Shaping a minibinder against a bacterial DNA end protector protein

The target is a bacterial DNA end protector protein.

Target sequence: MASLFDTLQAGAFRAGVSPRTKESRLWFQKKVRDLSIPTRRKLMKDEALDVVKQPKIGDMMMYFYDPKMKKELPYYDKFPLTVMVQPAEGGFHGLNLHYLAPGVRARFLDELMALSPKNVTDSTRLARLRYNTLKGVTKFKEFKPCFKHYLMSQVNSNLVRVPMTEWEIAIFLPTEQFVKVKAQSVWRYSRKAYAS

Starting binder: MKYKNFDENMLYMVLKLLVRDRIEEGDEDVSKDDFDFLVDNAEALNEGDLSDENFEKIVEILAKFIGDKEEARKMLKEILKAMKER

Predicted structure:
Amino acid sequence: MASLFDTLQAGAFRAGVSPRTKESRLWFQKKVRDLSIPTRRKLMKDEALDVVKQPKIGDMMMYFYDPKMKKELPYYDKFPLTVMVQPAEGGFHGLNLHYLAPGVRARFLDELMALSPKNVTDSTRLARLRYNTLKGVTKFKEFKPCFKHYLMSQVNSNLVRVPMTEWEIAIFLPTEQFVKVKAQSVWRYSRKAYAS
Amino acid sequence: MKYKNFDENMLYMVLKLLVRDRIEEGDEDVSKDDFDFLVDNAEALNEGDLSDENFEKIVEILAKFIGDKEEARKMLKEILKAMKER
């Protein structure tokens, strides 16, 4: 069964658009807007998904999440798309990209893709470089709402790693599932926080 | 696409993209002059060699996104040190 990711990639290929270019990013942005919104659960049933037990620094992951303190939270996302930053008590700290407005996500993707390890062959050194960069990113006001502590005990699904070849698609799919708030309001709140 | 300046390229490019995003959203705390200044100084940053004047100007811009001028200064110092040592 072809995944939504495979379907979108095939569409881009038929359209003559090279993947991982600025042109392809614009194409996917427009194309995602035109699709019927797939259910988030259908994405988790894709048999080609890369299920992991423990995330590594820099991994982009999808999973369902049920916060332990959800009654106290003003809002939260039930279906995070998270870049792993560091281990933390009971789980990990990560950047949930759904808290970024789609345009900021697209530009951030460009920077993440530019960090290809072509010139860095030592996986330990690469992990250290990614860690320092991701830690620095968490200090920017626009990224503070993205920085979350996720408990493994509260992950209500498989922890699915998104391979780098699929990052462009994963970021543009409107898979956020905010509770207590609409996504547009989340993005407005993030912008309002840095405007003061 | 070149990948030589892994850590520096990422954080400085994040600053540039956020400056551009605020400008496009009509936010008045940054300007096109700020964006152009960051672009003009990208090569000097990649060489790890900013003048004191340009360093402080970038710190002022960065502080708008970090919220703490001394933390922004520390971050930029660490970026420049890393670029010189690579």

All structures and binding changes described here are computed predictions, and none has been checked by measurement.

What happens when the starting binder, our first reference, takes p.Phe6Lys and p.Val14Ile? Its loop residue Phe6 rests on target Leu115, Leu126 and Leu129, and Val14, in helix 1, touches target Phe140. Result: the mutant scores about the same, so the reference stays. Lys6 finds no steady partner, while Ile14 adds target Phe108. A loss and a gain may cancel.

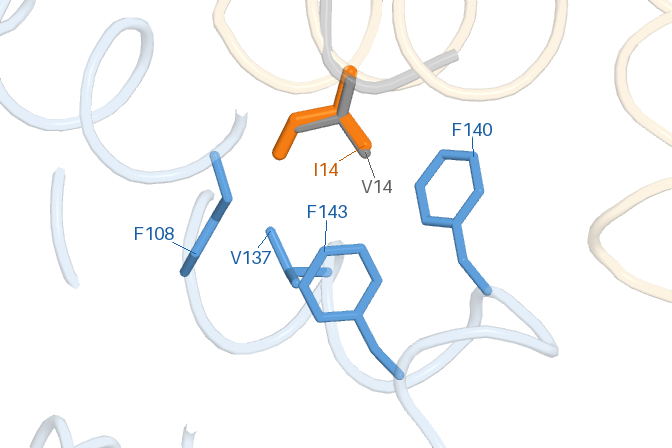
Substitution p.Val14Ile near target Phe108 and Phe140, with the old side chain gray, the new one orange and target residues blue. Dashes in these pictures mark polar contacts in a single prediction; the text goes by what most predictions agree on, which may be fewer bonds.

How does p.Leu17Tyr fare, where the binder's helix 1 leucine lies against target Arg107? Result: it underperforms badly in silico and is dropped. No reliable binding arrangement emerges, so contacts cannot explain the loss.

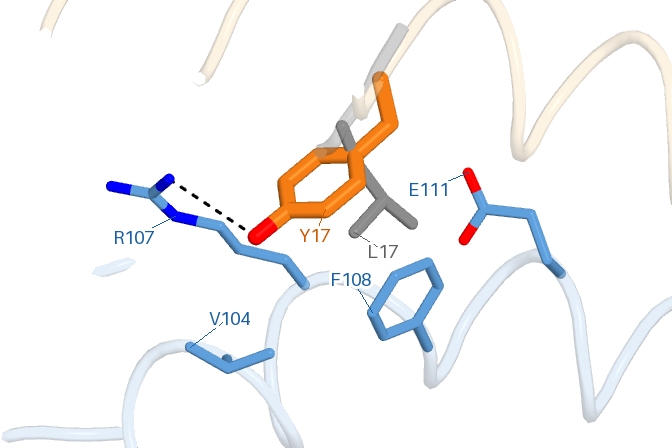
Substitution p.Leu17Tyr near target Val104 and Arg107.

What about p.Leu11Phe? Leu11, also in helix 1, sits against target Gly136 and Val137. Result: the mutant is far inferior by the score, cannot be placed with confidence and is discarded. Glycine lets a neighbor approach the backbone closely, and a rigid ring may not fit there.

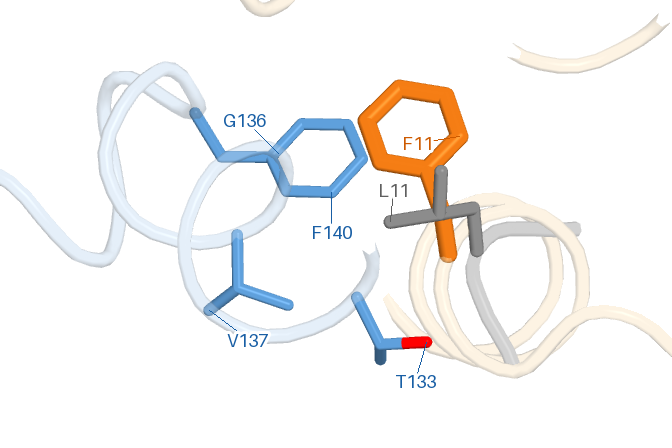
Substitution p.Leu11Phe near target Gly136 and Val137.

What follows from p.Met10Pro with p.Val14Ile? Met10 spreads across target Phe108, Glu111, Leu112, Leu115 and Thr133, and Val14 touches target Phe140. Result: the modelled interface improves, and this mutant becomes the reference. Pro10 keeps only target Leu115 and Thr133, while Ile14 takes over target Phe108 and Glu111. Proline can suit the start of a helix, and isoleucine may fill space that methionine vacates, but neither earns separate credit.

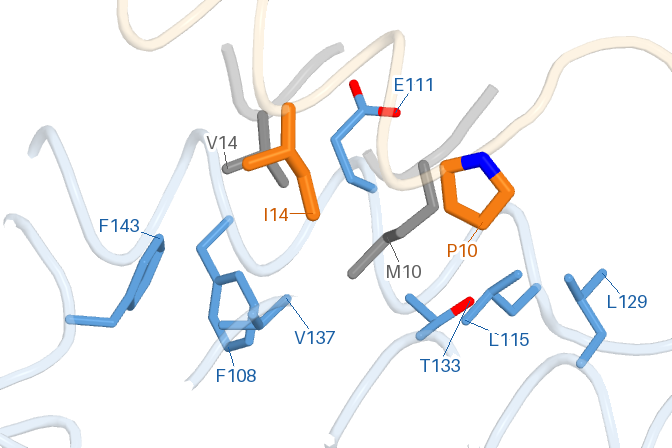
Substitutions p.Met10Pro and p.Val14Ile near target Phe108, Glu111, Leu115 and Thr133.

What do p.Asp21Gln and p.Glu85Lys do? Asp21 in helix 1 forms a salt bridge with target Arg107, and Glu85 in helix 4 has a backbone hydrogen bond with target Arg125. Result: predicted binding is essentially unchanged, and neither is kept. Gln21 hydrogen-bonds to target Arg107 and touches target Val104, while Lys85 has no lasting contact. A neutral polar group can apparently stand in for this salt bridge.

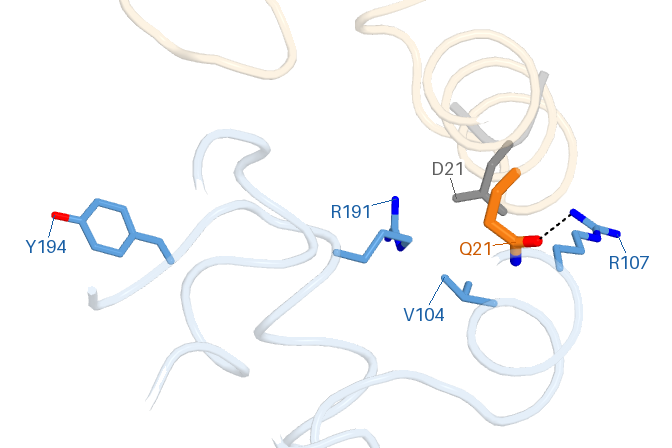
Substitution p.Asp21Gln near target Val104 and Arg107.

How does the binder respond to p.Leu15Arg and p.Glu25Asn in helix 1? Leu15 leans on target Phe140, and Glu25 pairs with target Arg191. Result: the mutant is predicted to bind much more weakly, with no dependable placement, and is set aside. Putting charge into a hydrophobic contact could be costly, as could removing a salt bridge.

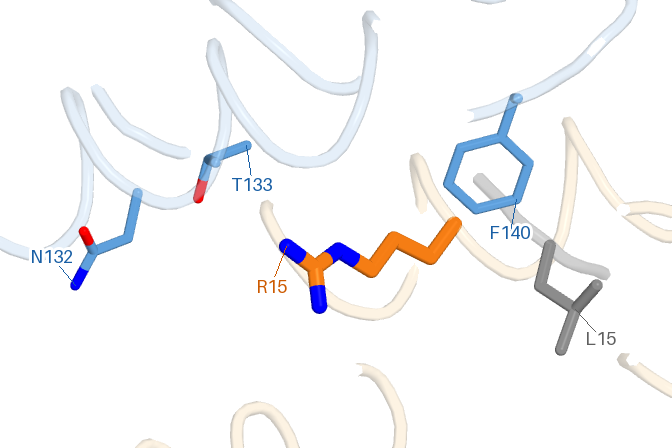
Substitution p.Leu15Arg near target Phe140.

And p.Leu18Met with p.Phe65Lys? Leu18 in helix 1 and Phe65 in helix 3 both contact target Phe140 and Glu142, and the backbone of Phe65 hydrogen-bonds to that of target Lys141. Result: the modelled interface deteriorates sharply, and the reference stands. The binding arrangement is uncertain. Lysine probably covers the target's aromatic ring poorly, though methionine may share the blame.

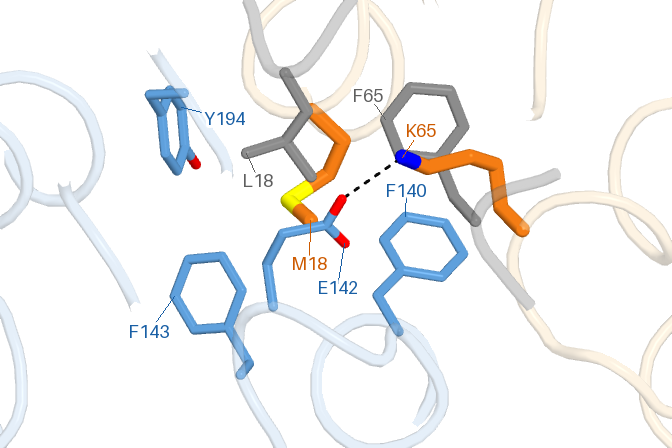
Substitutions p.Leu18Met and p.Phe65Lys near target Phe140 and Glu142.

What comes of p.Leu11Lys and p.Leu18Lys? Leu11 now touches target Thr133, Gly136 and Val137, while Leu18 meets target Phe140 and Glu142. Result: this mutant greatly underperforms in silico and is rejected. It has no convincing docked position, plausibly because burying charged groups on a largely nonpolar surface strips them of water.

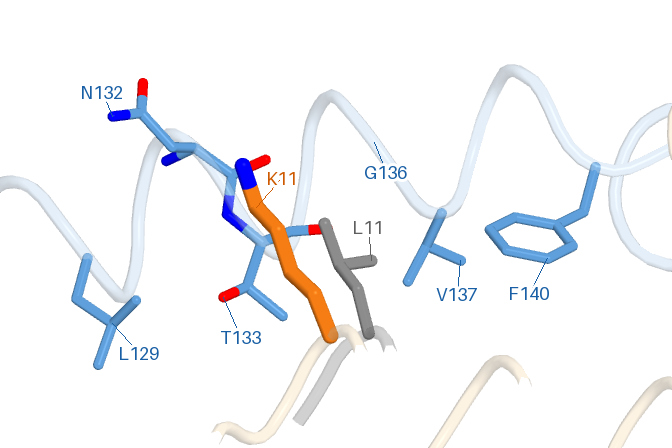
Substitution p.Leu11Lys near target Thr133, Gly136 and Val137.

What is the effect of p.Phe65His alone, at the ring lying on target Phe140 and Glu142? Result: far weaker binding is predicted, and phenylalanine stays. The complex cannot be modelled with assurance. Histidine is aromatic but much more polar, suggesting that a ring alone does not satisfy this site.

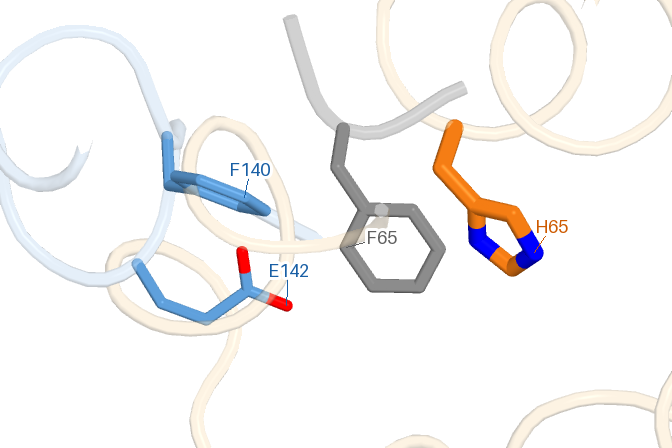
Substitution p.Phe65His near target Phe140 and Glu142.

Where do p.Leu18Arg and p.Arg86Leu lead? Leu18 contacts target Phe140 and Glu142, and the terminal Arg86 only grazes target Arg125. Result: the mutant is markedly inferior by the score and is not retained. Arg18 forms salt bridges with target Glu111 and Glu142, and Leu86 settles against target Arg125. However, the binder shifts, and its Leu11 leaves target Gly136 and Val137. The new charge pairs seem not to repay the disturbed packing.

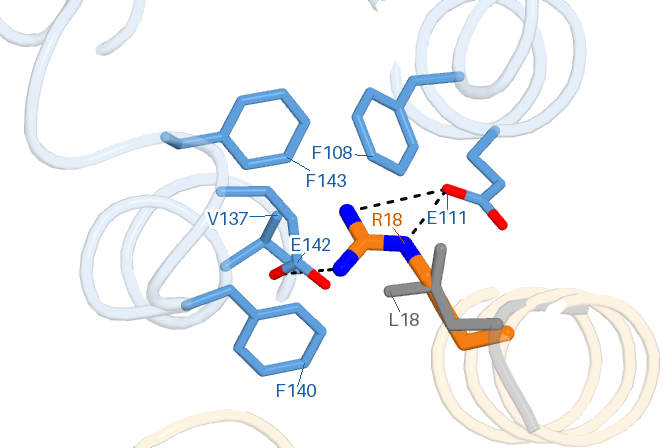
Substitution p.Leu18Arg near target Glu111, Phe140 and Glu142.

How do p.Glu24Leu and p.Phe65Leu perform together? Glu24 in helix 1 makes a salt bridge with target Arg107, and Phe65 covers target Phe140 and Glu142. Result: the modelled interface deteriorates severely, leaving no trustworthy arrangement, and the pair is dropped. This mutant alone cannot show which substitution is responsible.

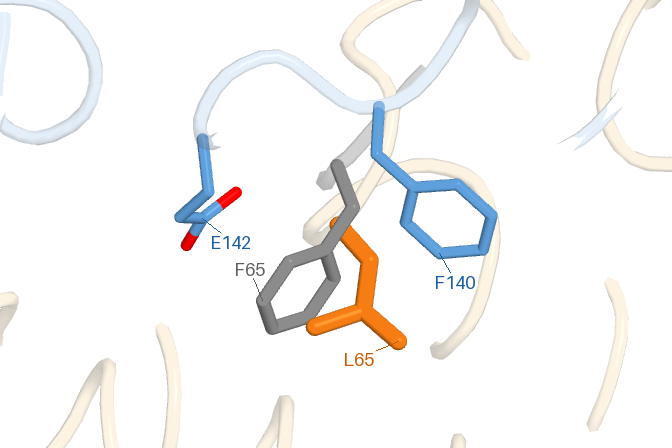
Substitution p.Phe65Leu near target Phe140 and Glu142.

What does p.Phe65Leu do by itself, replacing the same ring against target Phe140 and Glu142? Result: it outperforms the reference in silico and replaces it. Leu65 lets go of target Glu142 but keeps target Phe140 and the backbone bond to target Lys141. A compact, nonpolar side chain seems to fit best here. The previous loss therefore points to p.Glu24Leu, at least in that combination.

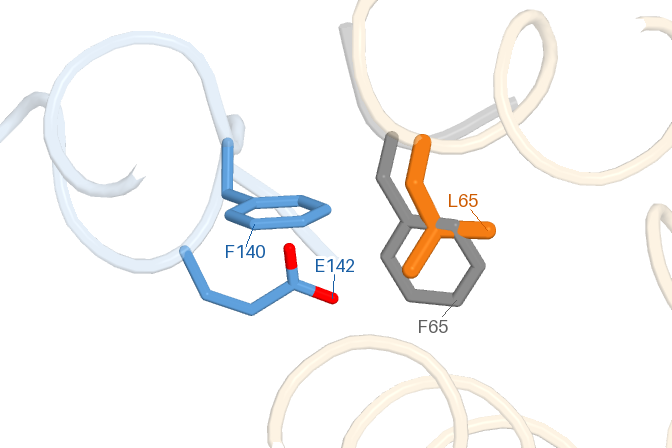
Substitution p.Phe65Leu near target Phe140 and Glu142.

What happens with p.Leu11Ala and p.Glu24Val? In this reference, Leu11 touches target Gly136, Val137 and Phe140, while Glu24 has no steady partner. Result: the mutant scores far below the reference, which stays. Its placement is unresolved. Alanine may leave a gap, and valine is a poorer helix former than glutamate, so either could contribute.

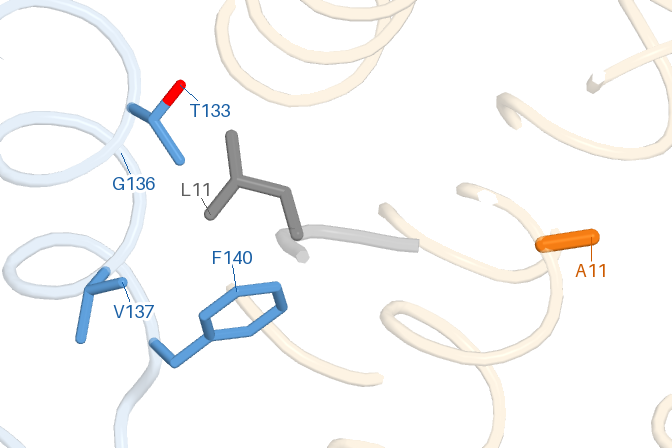
Substitution p.Leu11Ala near target Gly136, Val137 and Phe140.

How do p.Tyr3Glu and p.Leu17Tyr fare on this reference? The loop residue Tyr3 makes no consistent contact, and Leu17 now lies on target Phe108. Result: the mutant is predicted to bind more tightly, and both substitutions carry forward. Glu3 remains unengaged. Tyr17 hydrogen-bonds to the backbone of target Gly103 and lies along that residue and target Val104 and Arg107, while binder Asp21 gains a salt bridge to target Arg191. A ring tipped with a hydroxyl plausibly suits this partly polar edge. Since p.Leu17Tyr alone did badly on the starting binder, its effect appears to depend on the surrounding sequence.

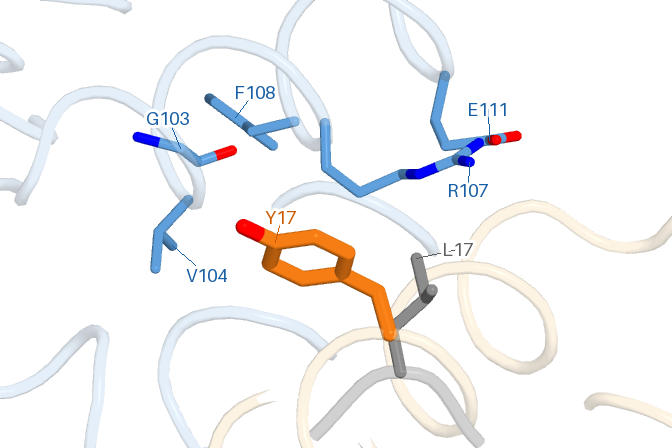
Substitution p.Leu17Tyr near target Gly103, Val104 and Arg107.

What about p.Met13Asn and p.Arg22Tyr, both in helix 1? Met13 touches target Glu111, while Arg22 forms a salt bridge with target Glu142 and contacts target Tyr194. Result: the mutant is superior by the score and becomes the reference. Asn13 adds a hydrogen bond to target Glu111. Tyr22 hydrogen-bonds to target Glu142 and rests against target Arg191 and Tyr194. Both offer neutral donors to acidic groups, and losing a positive charge near target Arg191 may help, but their contributions cannot be separated.

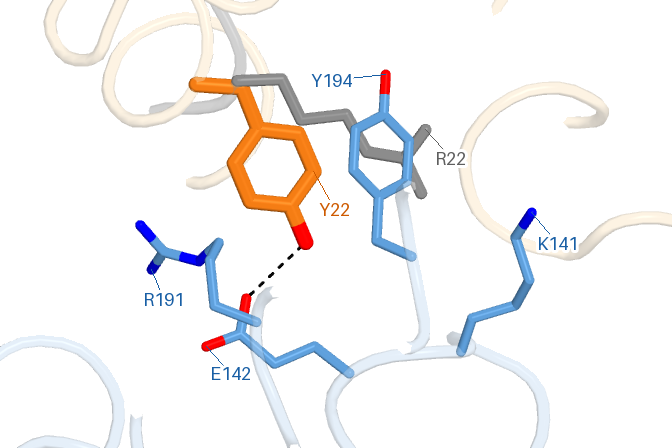
Substitution p.Arg22Tyr near target Glu142, Arg191 and Tyr194.

What does p.Asp29Asn do, at a loop position that just brushes target Tyr194? Result: the score hardly moves, and aspartate stays. Asn29 gains a hydrogen bond to target Tyr194, but a bond at the rim may merely replace one with water.

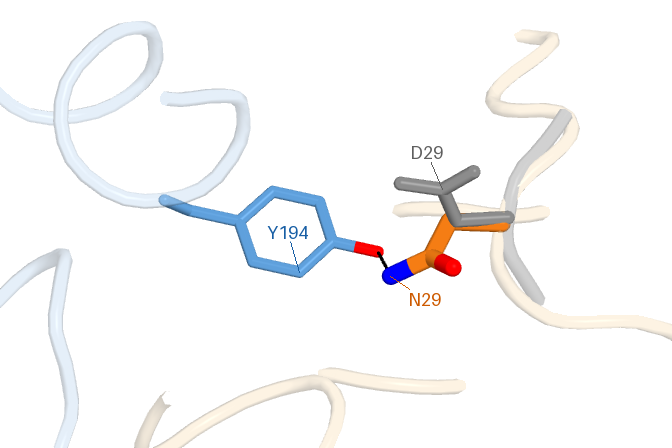
Substitution p.Asp29Asn near target Tyr194.

What follows from p.Leu18Ile and p.Met75Tyr? Leu18 now contacts target Val104 and Phe140, and Met75 in helix 4 lies on target Gly136 and Lys139. Result: the mutant underperforms heavily in silico and is discarded. Ile18 touches target Phe143 instead, and Tyr75 adds target Phe140. The binder shifts, pulling its Pro10 off target Leu115 and Thr133. Altered branching or added bulk may spoil the fit.

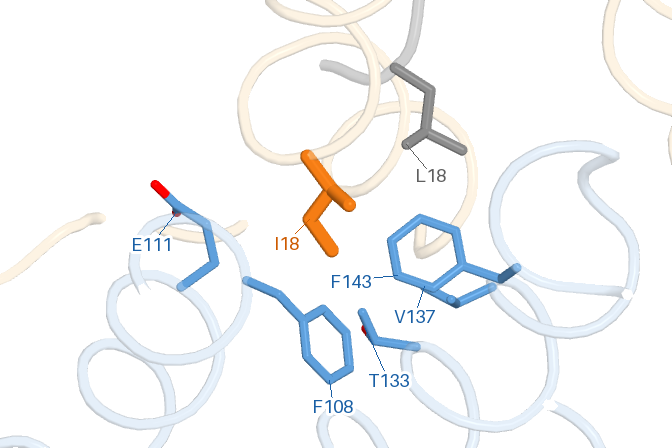
Substitution p.Leu18Ile near target Phe108 and Phe143.

How does p.Ile66Leu fare, where helix 3 meets target Lys139 and Phe140? Result: the modelled interface is about as good as before, and the reference is retained. Leu66 keeps the same partners, suggesting that either branched shape fits.

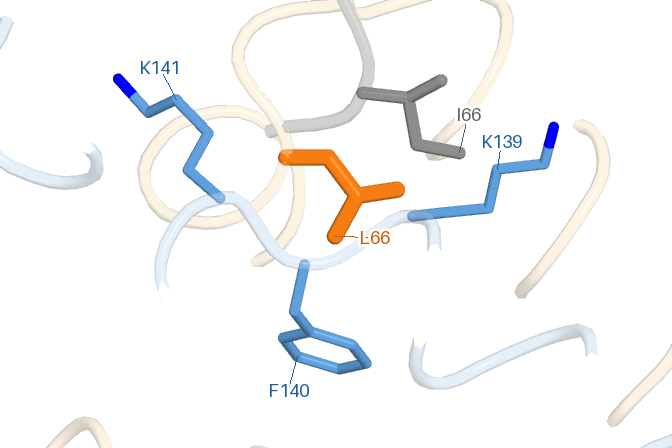
Substitution p.Ile66Leu near target Lys139 and Phe140.

The best design carries p.Tyr3Glu, p.Met10Pro, p.Met13Asn, p.Val14Ile, p.Leu17Tyr, p.Arg22Tyr and p.Phe65Leu. It is predicted to bind far more tightly than the starting binder, with a confidently modelled interface.

Its sequence: MKEKNFDENPLYNILKYLVRDYIEEGDEDVSKDDFDFLVDNAEALNEGDLSDENFEKIVEILAKLIGDKEEARKMLKEILKAMKER

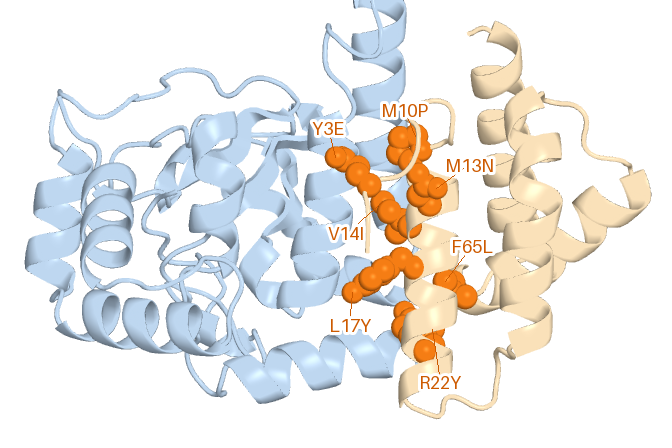
The whole final complex, with the target pale blue, the binder pale orange and side chains that differ from the start as orange spheres.

The predictions favor a nonpolar cluster around target Phe140, supplied by binder Ile14, Leu15, Leu18, Leu62, Leu65 and Ile66, with a backbone hydrogen bond from position 65 to target Lys141. Binder Leu11 fits against target Gly136 and Val137, and binder Phe6 and Pro10 extend the packing to target Leu115. Around this core, they favor hydrogen-bonding side chains: binder Asn13 for target Glu111, Tyr22 for target Glu142 and, in this sequence context, Tyr17 for the backbone of target Gly103. The binder's acidic Asp21 and Glu25 complement target Arg191.

The predictions disfavor charged or polar residues in the core and nonpolar replacements for binder Glu24. Every mutant altering binder Leu11 or Leu18 also scores far worse. Much of this evidence comes from paired substitutions, but it suggests preserving the close hydrophobic fit, even when a change offers new salt bridges.